# Tuning an antibody Fv against FabZ

The target is FabZ from Eubacteriales, a 3-hydroxyacyl-[acyl-carrier-protein] dehydratase of bacterial fatty acid synthesis. The site spans several β-strands and neighboring helices and loops, mixing hydrophobic side chains, exposed backbone and some charges.

Target sequence: MISFDEIQSILKQKSPFIFVDRVIEHEKGKRIVSIKNVTGSEMFSSFHFPDNSVYPGIFIIESIAQTASILCSLAYENEPSNQQVQFLALGGMKRVNFYKPVRPGDTMRIEIEAVKLYQQMAIVKACVKVDDALIVEGQLTFGAVKNE

Starting Fv: VH: QVQLVQSGAEVKKPGSSVKVSCKASGGSLFNFYLSWVRQAPGQGLEWMGWILSLSGGTNYAQKFQGRVIITADESSNTAYMELNSLKSEDTAVYYCAKEEFAGDPSGDDYYYPILDIWGQGTMVTVSS VL: DIVLTQTPLSLPVSLGDQASISCRSSQSLDDEFFNSDPHWYLQKPGQSPKLLIYKVSNRFSGVPDRFSGSGSGTDFTLKISRVEAEDLGVYFCSQTGFLLVITFGAGTKLELK

Modelled complex:
Amino acid sequence: MISFDEIQSILKQKSPFIFVDRVIEHEKGKRIVSIKNVTGSEMFSSFHFPDNSVYPGIFIIESIAQTASILCSLAYENEPSNQQVQFLALGGMKRVNFYKPVRPGDTMRIEIEAVKLYQQMAIVKACVKVDDALIVEGQLTFGAVKNE
Amino acid sequence: QVQLVQSGAEVKKPGSSVKVSCKASGGSLFNFYLSWVRQAPGQGLEWMGWILSLSGGTNYAQKFQGRVIITADESSNTAYMELNSLKSEDTAVYYCAKEEFAGDPSGDDYYYPILDIWGQGTMVTVSS
Amino acid sequence: DIVLTQTPLSLPVSLGDQASISCRSSQSLDDEFFNSDPHWYLQKPGQSPKLLIYKVSNRFSGVPDRFSGSGSGTDFTLKISRVEAEDLGVYFCSQTGFLLVITFGAGTKLELK
């Protein structure tokens, strides 16, 4: 169990750009399960879309990216040299499918299994669920980018 | 629907710099990757780099690494591309383009990164 | 970096003809870690490029069904079953690779004979 305050200390991102609320399962270097609550008070709700509020897909991908970043950071936390936490951005997708929209009131369960982890890159299998219904699944690659 | 409106044409001397703006409306720059693509007269399209305002992350094509700077100003919902040390071969139309994750027929919200909305283009002429 | 080679570079047609444009990549666009299968854009004279086909064969919203895409591995094709005047312009294939690096082919100009 990793709290939101601990997540803030692990990620380079700052509030309000943290898209992970809690880590509920973690096996170092192998897998992680996180939670993101989607609310009516978030910045997308007023414009995406006025009569049909749908959580943007790029925000779902960002939640996956930040969950993968936590997995990477914890896997390499004891390395004495080259200990830089990096911003991970989407590097590629393979057989990624979005099955259902996410809406205000939903809680995303974000399940990440490592395929390969490096200090500056993650290749993961991701699965996102809401109320046990599959939202997103597939393989994603994340890579380090400049934060400027 | 998102729209991208770019700054006007510019004439520059070799060795100088240009900074082209791209203002978004109908949506926040936070919601998408924004790419810059150029096209020399009579030539094809050449990708320069992208920015994701959400994280501040950028990635530049190898050819432009060290000469290009892509930035975004969240308060004005405007992105900028600055190209330094201009040469005559940098004469081109410069486009900003929005990346979007397009749907797949098998799912309602299936997303792939595509360039679905383009700005009108900004002609930059580099001559002595 | 991936190189996309388009053939032909110029394709003269009469209205009503079938047209076929090839895009060949320097390496497979479906590898172990990600898929970067190509997209197709049309740039009409004096206009910005517009998306036609994404991920090999999927028509973008509003694109007529006379446009179709096919292919796999390194070889991809765009076909127009009956060319109309509004179809004239330059066609580009593209792919989005690792870290969202975008590559374009050189373009194929579809023009009247």

None of these binders has been made or assayed; all structures and outcomes are computed. Binder residues carry HC or LC for heavy or light chain, numbered sequentially along each, and unprefixed residues are the target's. Each candidate is compared with the parent sequence, the best design so far, and its mutations carry forward only after a predicted gain.

## 1. HC S55R/F101L

HC S55, in CDR-H2, rests against F87, while HC F101, in CDR-H3, sits among I58, I61, L90 and M93. The pair gives a large predicted loss, with no reliable pose. Leucine may underfill that hydrophobic patch, or arginine may fit poorly.

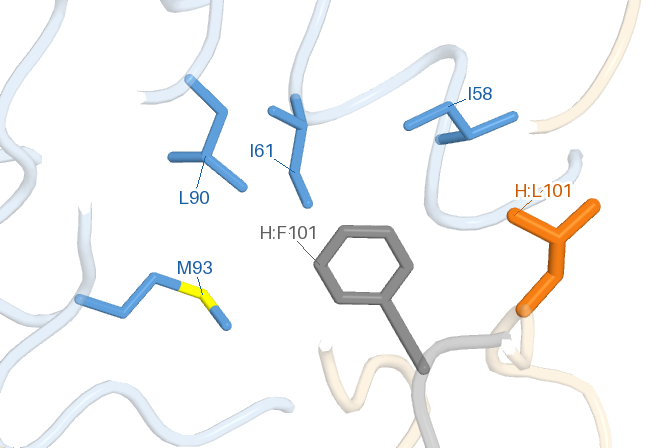
HC F101L near I58, I61, L90 and M93, overlaid on the parent's pose, with the old side chain gray, the new orange and target residues blue. In every panel, a dashed line is a polar contact in that particular model; the text goes by what most predictions agree on, which may be fewer bonds.

## 2. HC F30W and LC F34L

HC F30, in CDR-H1, contacts F17 and M43; LC F34, in CDR-L1, covers G92. A predicted loss follows, and the placement becomes uncertain. Tryptophan could be too bulky, or leucine a poor substitute for a flat ring over glycine.

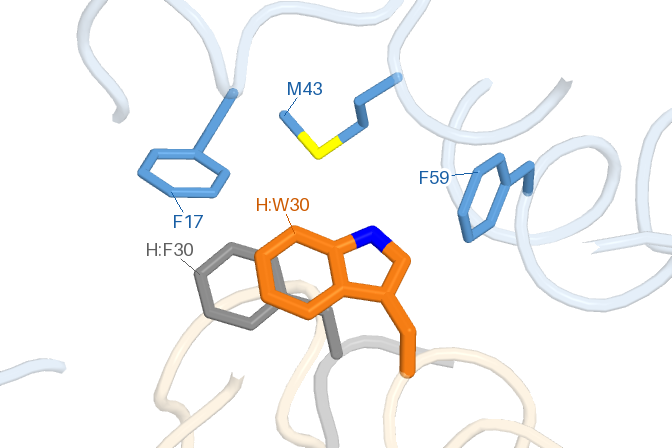
HC F30W with F17, M43 and F59.

## 3. LC F34E/L99W

LC F34 lies over G92. LC L99, in CDR-L3, lies against G91 and G143 and shares a backbone hydrogen bond with G91. The predicted loss is large, leaving no dependable pose. Burying a carboxylate could be costly, as could forcing an indole against the strands.

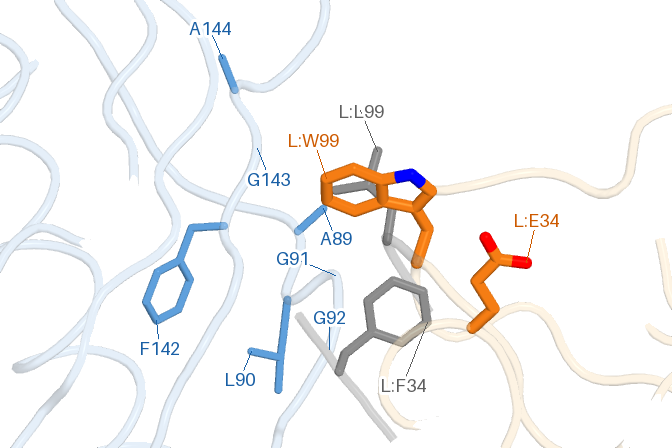
LC F34E/L99W beside A89 to G92 and F142 to A144.

## 4. HC G56M/G57R

In CDR-H2, HC G56 makes a backbone hydrogen bond with E148, and HC G57 grazes V145 and K146. This candidate brings a predicted gain and becomes the parent sequence. HC M56 finds no lasting partner, but HC R57 leans on F87, and LC L99 adds A89 and V145. Arginine's reach probably helps, though the mutations are not separated here.

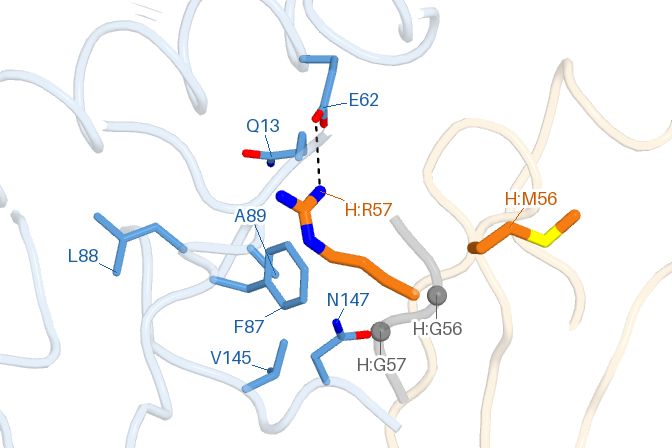
HC G56M/G57R with E62, F87, A89 and V145.

## 5. HC L54I and LC L99I

HC L54 nestles against F19, F44, F59 and E62; LC L99 touches A89, G143 and V145 and hydrogen-bonds to G91. The result is a predicted loss. HC I54 gives up F44, and LC I99 loses A89 and the hydrogen bond. Hydrophobicity hardly changes, so branching closer to the backbone probably spoils the fit.

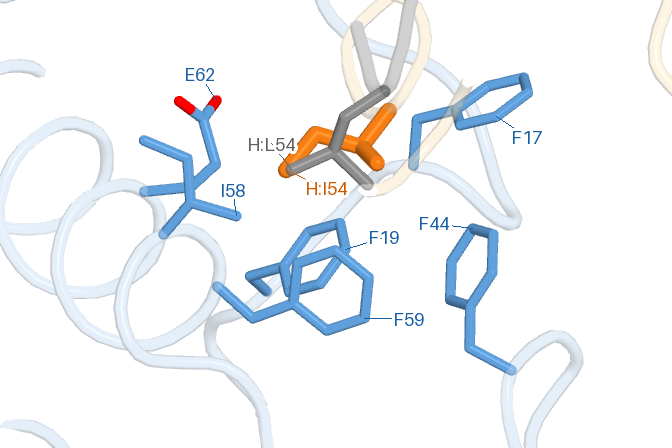
HC L54I among F19, F44, F59 and E62.

## 6. LC D30W/F33R

In CDR-L1, LC D30 forms a salt bridge with K94, and LC F33 contacts I123 with a backbone hydrogen bond to T141. Together the mutations produce a large predicted loss and no trustworthy pose. One removes a charge pair and the other puts charge beside a hydrophobic residue; either could be responsible.

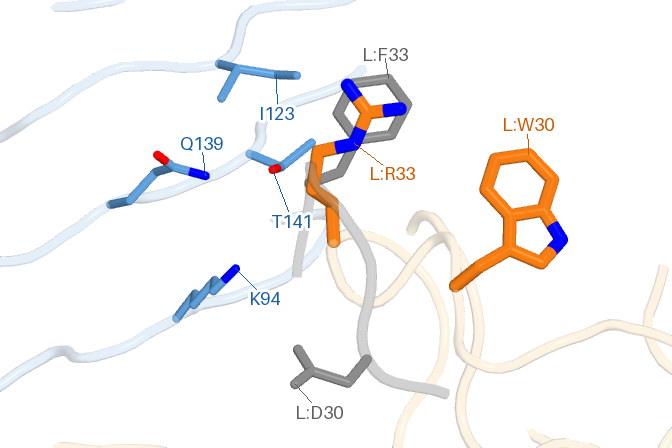
LC D30W/F33R near K94, I123 and T141.

## 7. HC R57S and LC F34L

HC R57 rests on F87, and LC F34 on G92. Here the outcome is a predicted loss. HC S57 keeps no stable contact, and LC L34 merely brushes G91 and T141. Both smaller side chains seem to leave useful surface uncovered.

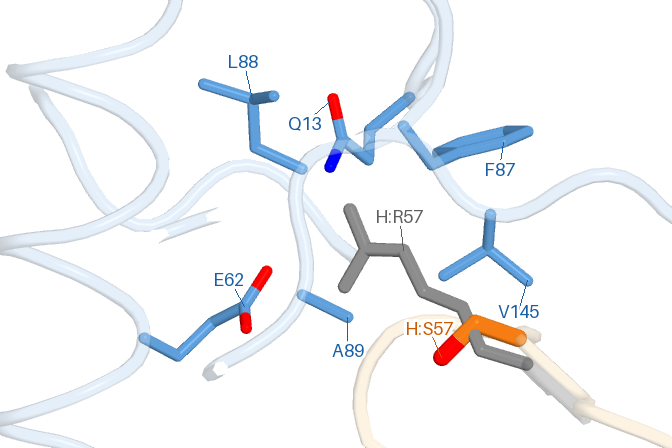
HC R57S with E62, F87 and V145.

## 8. HC S53A/R57G

HC S53 has no persistent partner, whereas HC R57 leans on F87. A large predicted loss results, and the Fv shifts. HC A53 only skims F17, HC G57 hardly reaches F87, and LC L99 loses A89. This suggests arginine helps seat the Fv, although the alanine may also hurt.

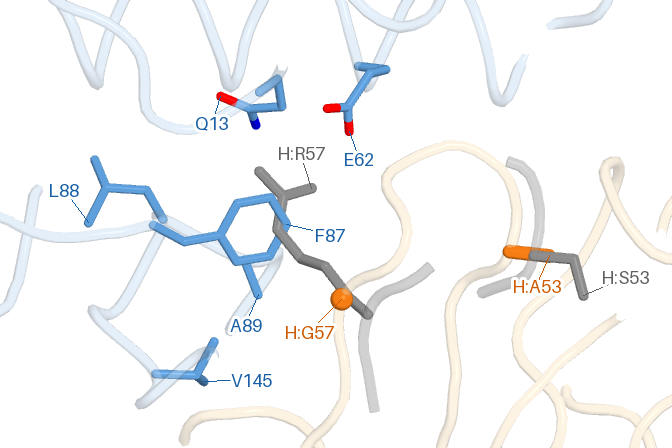
HC S53A/R57G near E62, F87 and A89.

## 9. HC D109N and LC F33Y

HC D109, in CDR-H3, makes no sustained contact; LC F33 touches I123 and hydrogen-bonds to T141. The pair yields a predicted gain and joins the parent sequence.

HC N109 meets N97, adding a backbone hydrogen bond. LC Y33 keeps I123, reaches K116 and moves its hydrogen bond to Q139. HC Y110 gains R95 and a backbone bond with V96, and HC Y60 meets N147. A neutral amide may settle more easily than aspartate, while tyrosine preserves the ring; their shares of the credit are unknown.

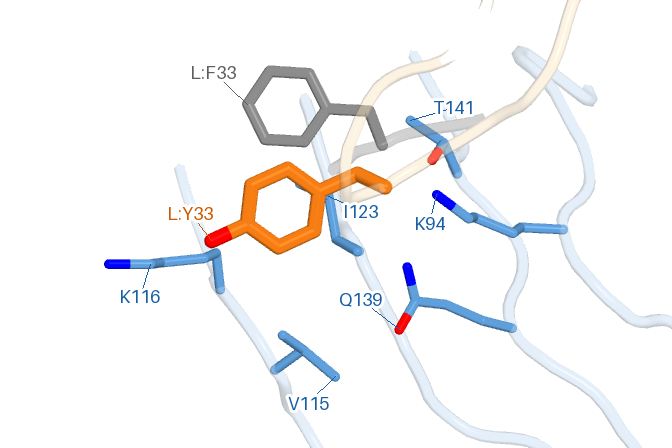
LC F33Y with K116, I123, Q139 and T141.

## 10. HC D108N and LC F98L

HC D108 lightly touches N97, while LC F98, in CDR-L3, spreads over G91, M121 and T141. The predicted loss is large, and the pose is unresolved. Removing the well-engaged ring seems the likelier cause, since glycine leaves room for a broad, flat partner.

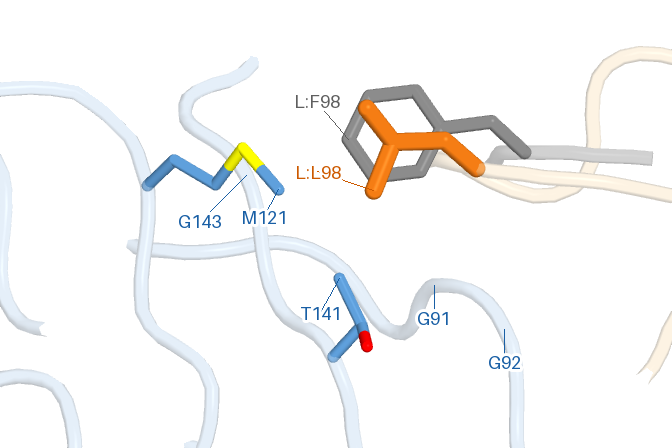
LC F98L over G91, M121 and T141.

## 11. HC F30Y and LC L99Y

HC F30 contacts M43, and LC L99 fits among A89, G91, G143 and V145. The two tyrosines bring a large predicted loss. HC Y30 retains M43. LC Y99 keeps G143 and its backbone bond with G91, but sheds its other packing. Heavy-chain contacts with N97, V145 and N147 also disappear, suggesting that an oversized ring disturbs the wider interface.

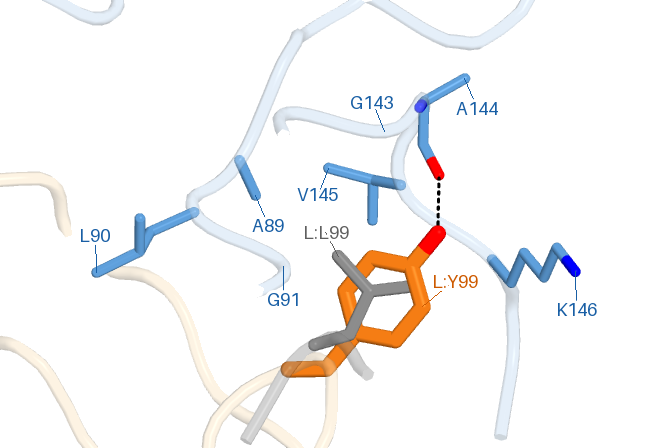
LC L99Y with A89, G91, G143 and V145.

## 12. HC S55K and LC D31E

HC S55 now just reaches F17 and E62; LC D31 has a backbone hydrogen bond to K94. This candidate shows a large predicted loss. HC K55 forms a salt bridge with E62 and LC F34 adds T141, but LC E31 loses its hydrogen bond, and heavy-chain interactions with R95, N97 and N147 drop away. The new charge pair apparently cannot offset that disruption.

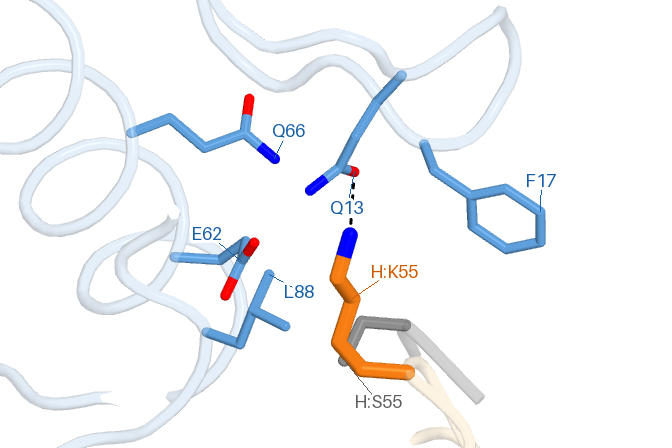
HC S55K near F17, E62 and Q66.

## 13. HC Y110W and LC L99Y

HC Y110 lies along R95 and V96, hydrogen-bonding to the V96 backbone; LC L99 sits among A89, G91, G143 and V145. Again there is a large predicted loss. HC W110 holds R95 but releases V96, and LC Y99 loses the same packing as before. The heavy chain's N97 bond and N147 contact vanish in both candidates, casting suspicion on their shared tyrosine.

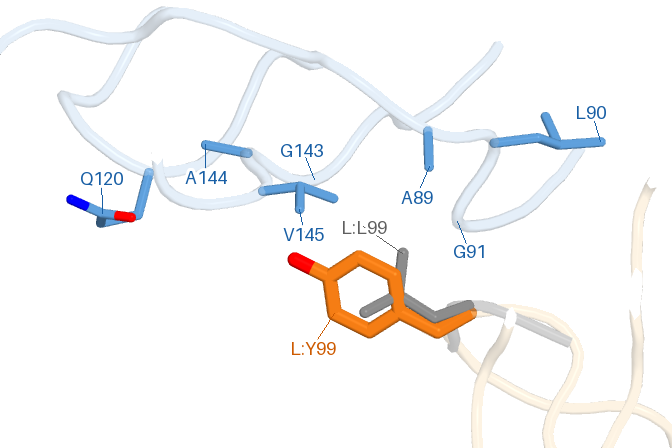
LC L99Y beside A89, G91, Q120 and V145.

## 14. LC E32Y/F98S

LC E32 grazes K94 and Q139, and LC F98 covers G91, M121 and T141. No credible pose emerges, and the predicted loss is large. As in candidate 10, removing the ring is a plausible cause, though again a second mutation clouds the reading.

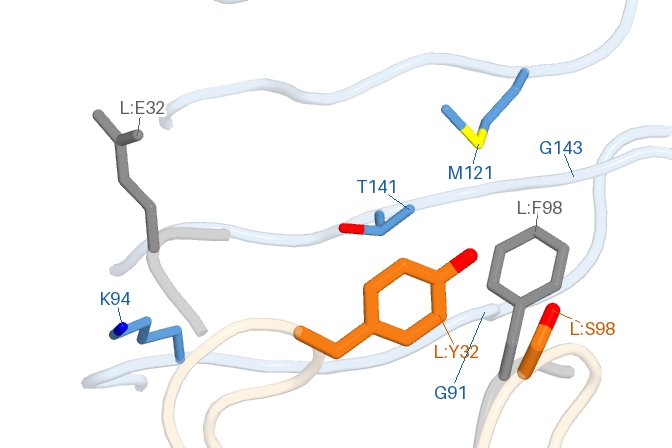
LC E32Y/F98S overlaid on the parent's pose, with G91, K94, M121 and T141.

## 15. HC S55V/N109W

HC S55 sits at the fringe of F17 and E62, while HC N109 contacts and hydrogen-bonds to N97. A predicted gain makes this the parent sequence. HC V55 presses against F17, F19 and E62, and HC W109 trades N97 for F98. The added hydrophobic contact probably outweighs the hydrogen bonds surrendered, including HC Y110 with V96 and LC N35 with M93. Neither mutation is tested alone.

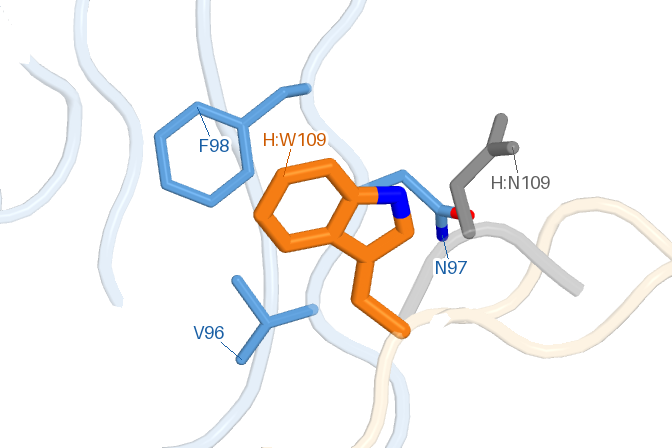
HC N109W with V96, N97 and F98.

## 16. HC R57D/Y112F

HC R57 now forms a salt bridge with E62 and lies across F87, A89 and V145; HC Y112 has no consistent contact. The outcome is a large predicted loss, without a reliable pose. Aspartate probably does the damage, being too short to span that surface and repelled by E62.

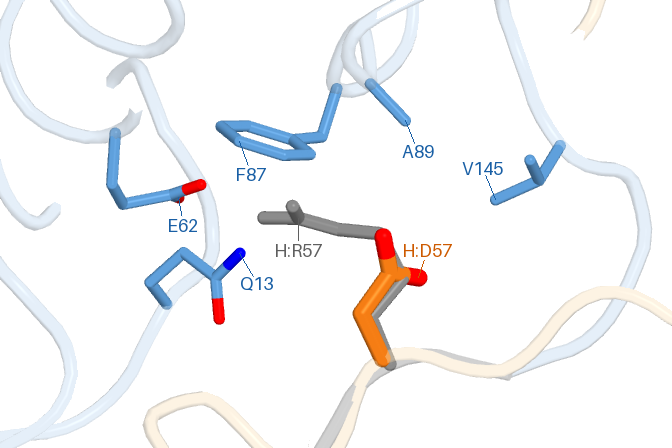
HC R57D overlaid on the parent's pose, with E62, F87, A89 and V145.

## What this target wants

Candidate 15 is the overall best, a large predicted gain over the start, with a confidently modelled interface. It carries HC S55V/G56M/G57R/D109W and LC F33Y.

Final Fv: VH: QVQLVQSGAEVKKPGSSVKVSCKASGGSLFNFYLSWVRQAPGQGLEWMGWILSLVMRTNYAQKFQGRVIITADESSNTAYMELNSLKSEDTAVYYCAKEEFAGDPSGDWYYYPILDIWGQGTMVTVSS VL: DIVLTQTPLSLPVSLGDQASISCRSSQSLDDEYFNSDPHWYLQKPGQSPKLLIYKVSNRFSGVPDRFSGSGSGTDFTLKISRVEAEDLGVYFCSQTGFLLVITFGAGTKLELK

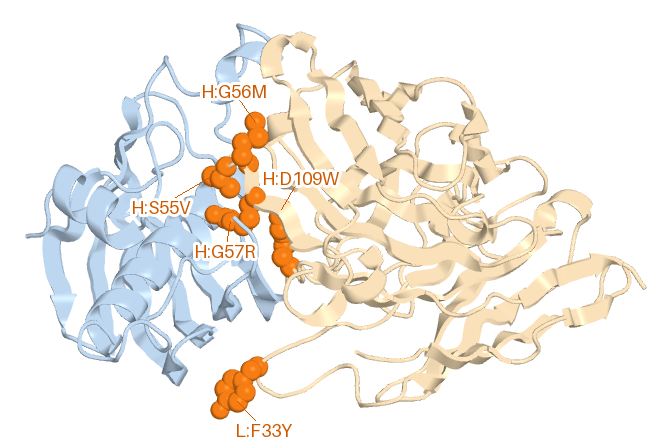
The final complex, with FabZ pale blue, the Fv pale orange and side chains differing from the start as orange spheres.

All mutations come in pairs, so individual preferences are inferences. In CDR-H2, the predictions favor leucine at HC 54 against F19 and F59, a compact hydrophobe at HC 55 beside F17, and arginine at HC 57 to pair with E62 and cover F87, A89 and V145. In CDR-H3, they favor aromatics at HC 101 against M93 and HC 109 against F98.

Along the strands, they favor flat rings at LC 34 and LC 98 over G92 and G91, and leucine at LC 99, with its backbone bond to G91. Tyrosine suits LC 33 beside V115 and I123, and the aspartates at LC 30 and LC 31 suit K94.

The predictions argue against long cations at HC 55, short or acidic residues at HC 57, removing the light-chain rings, and aromatics or β-branching at LC 99.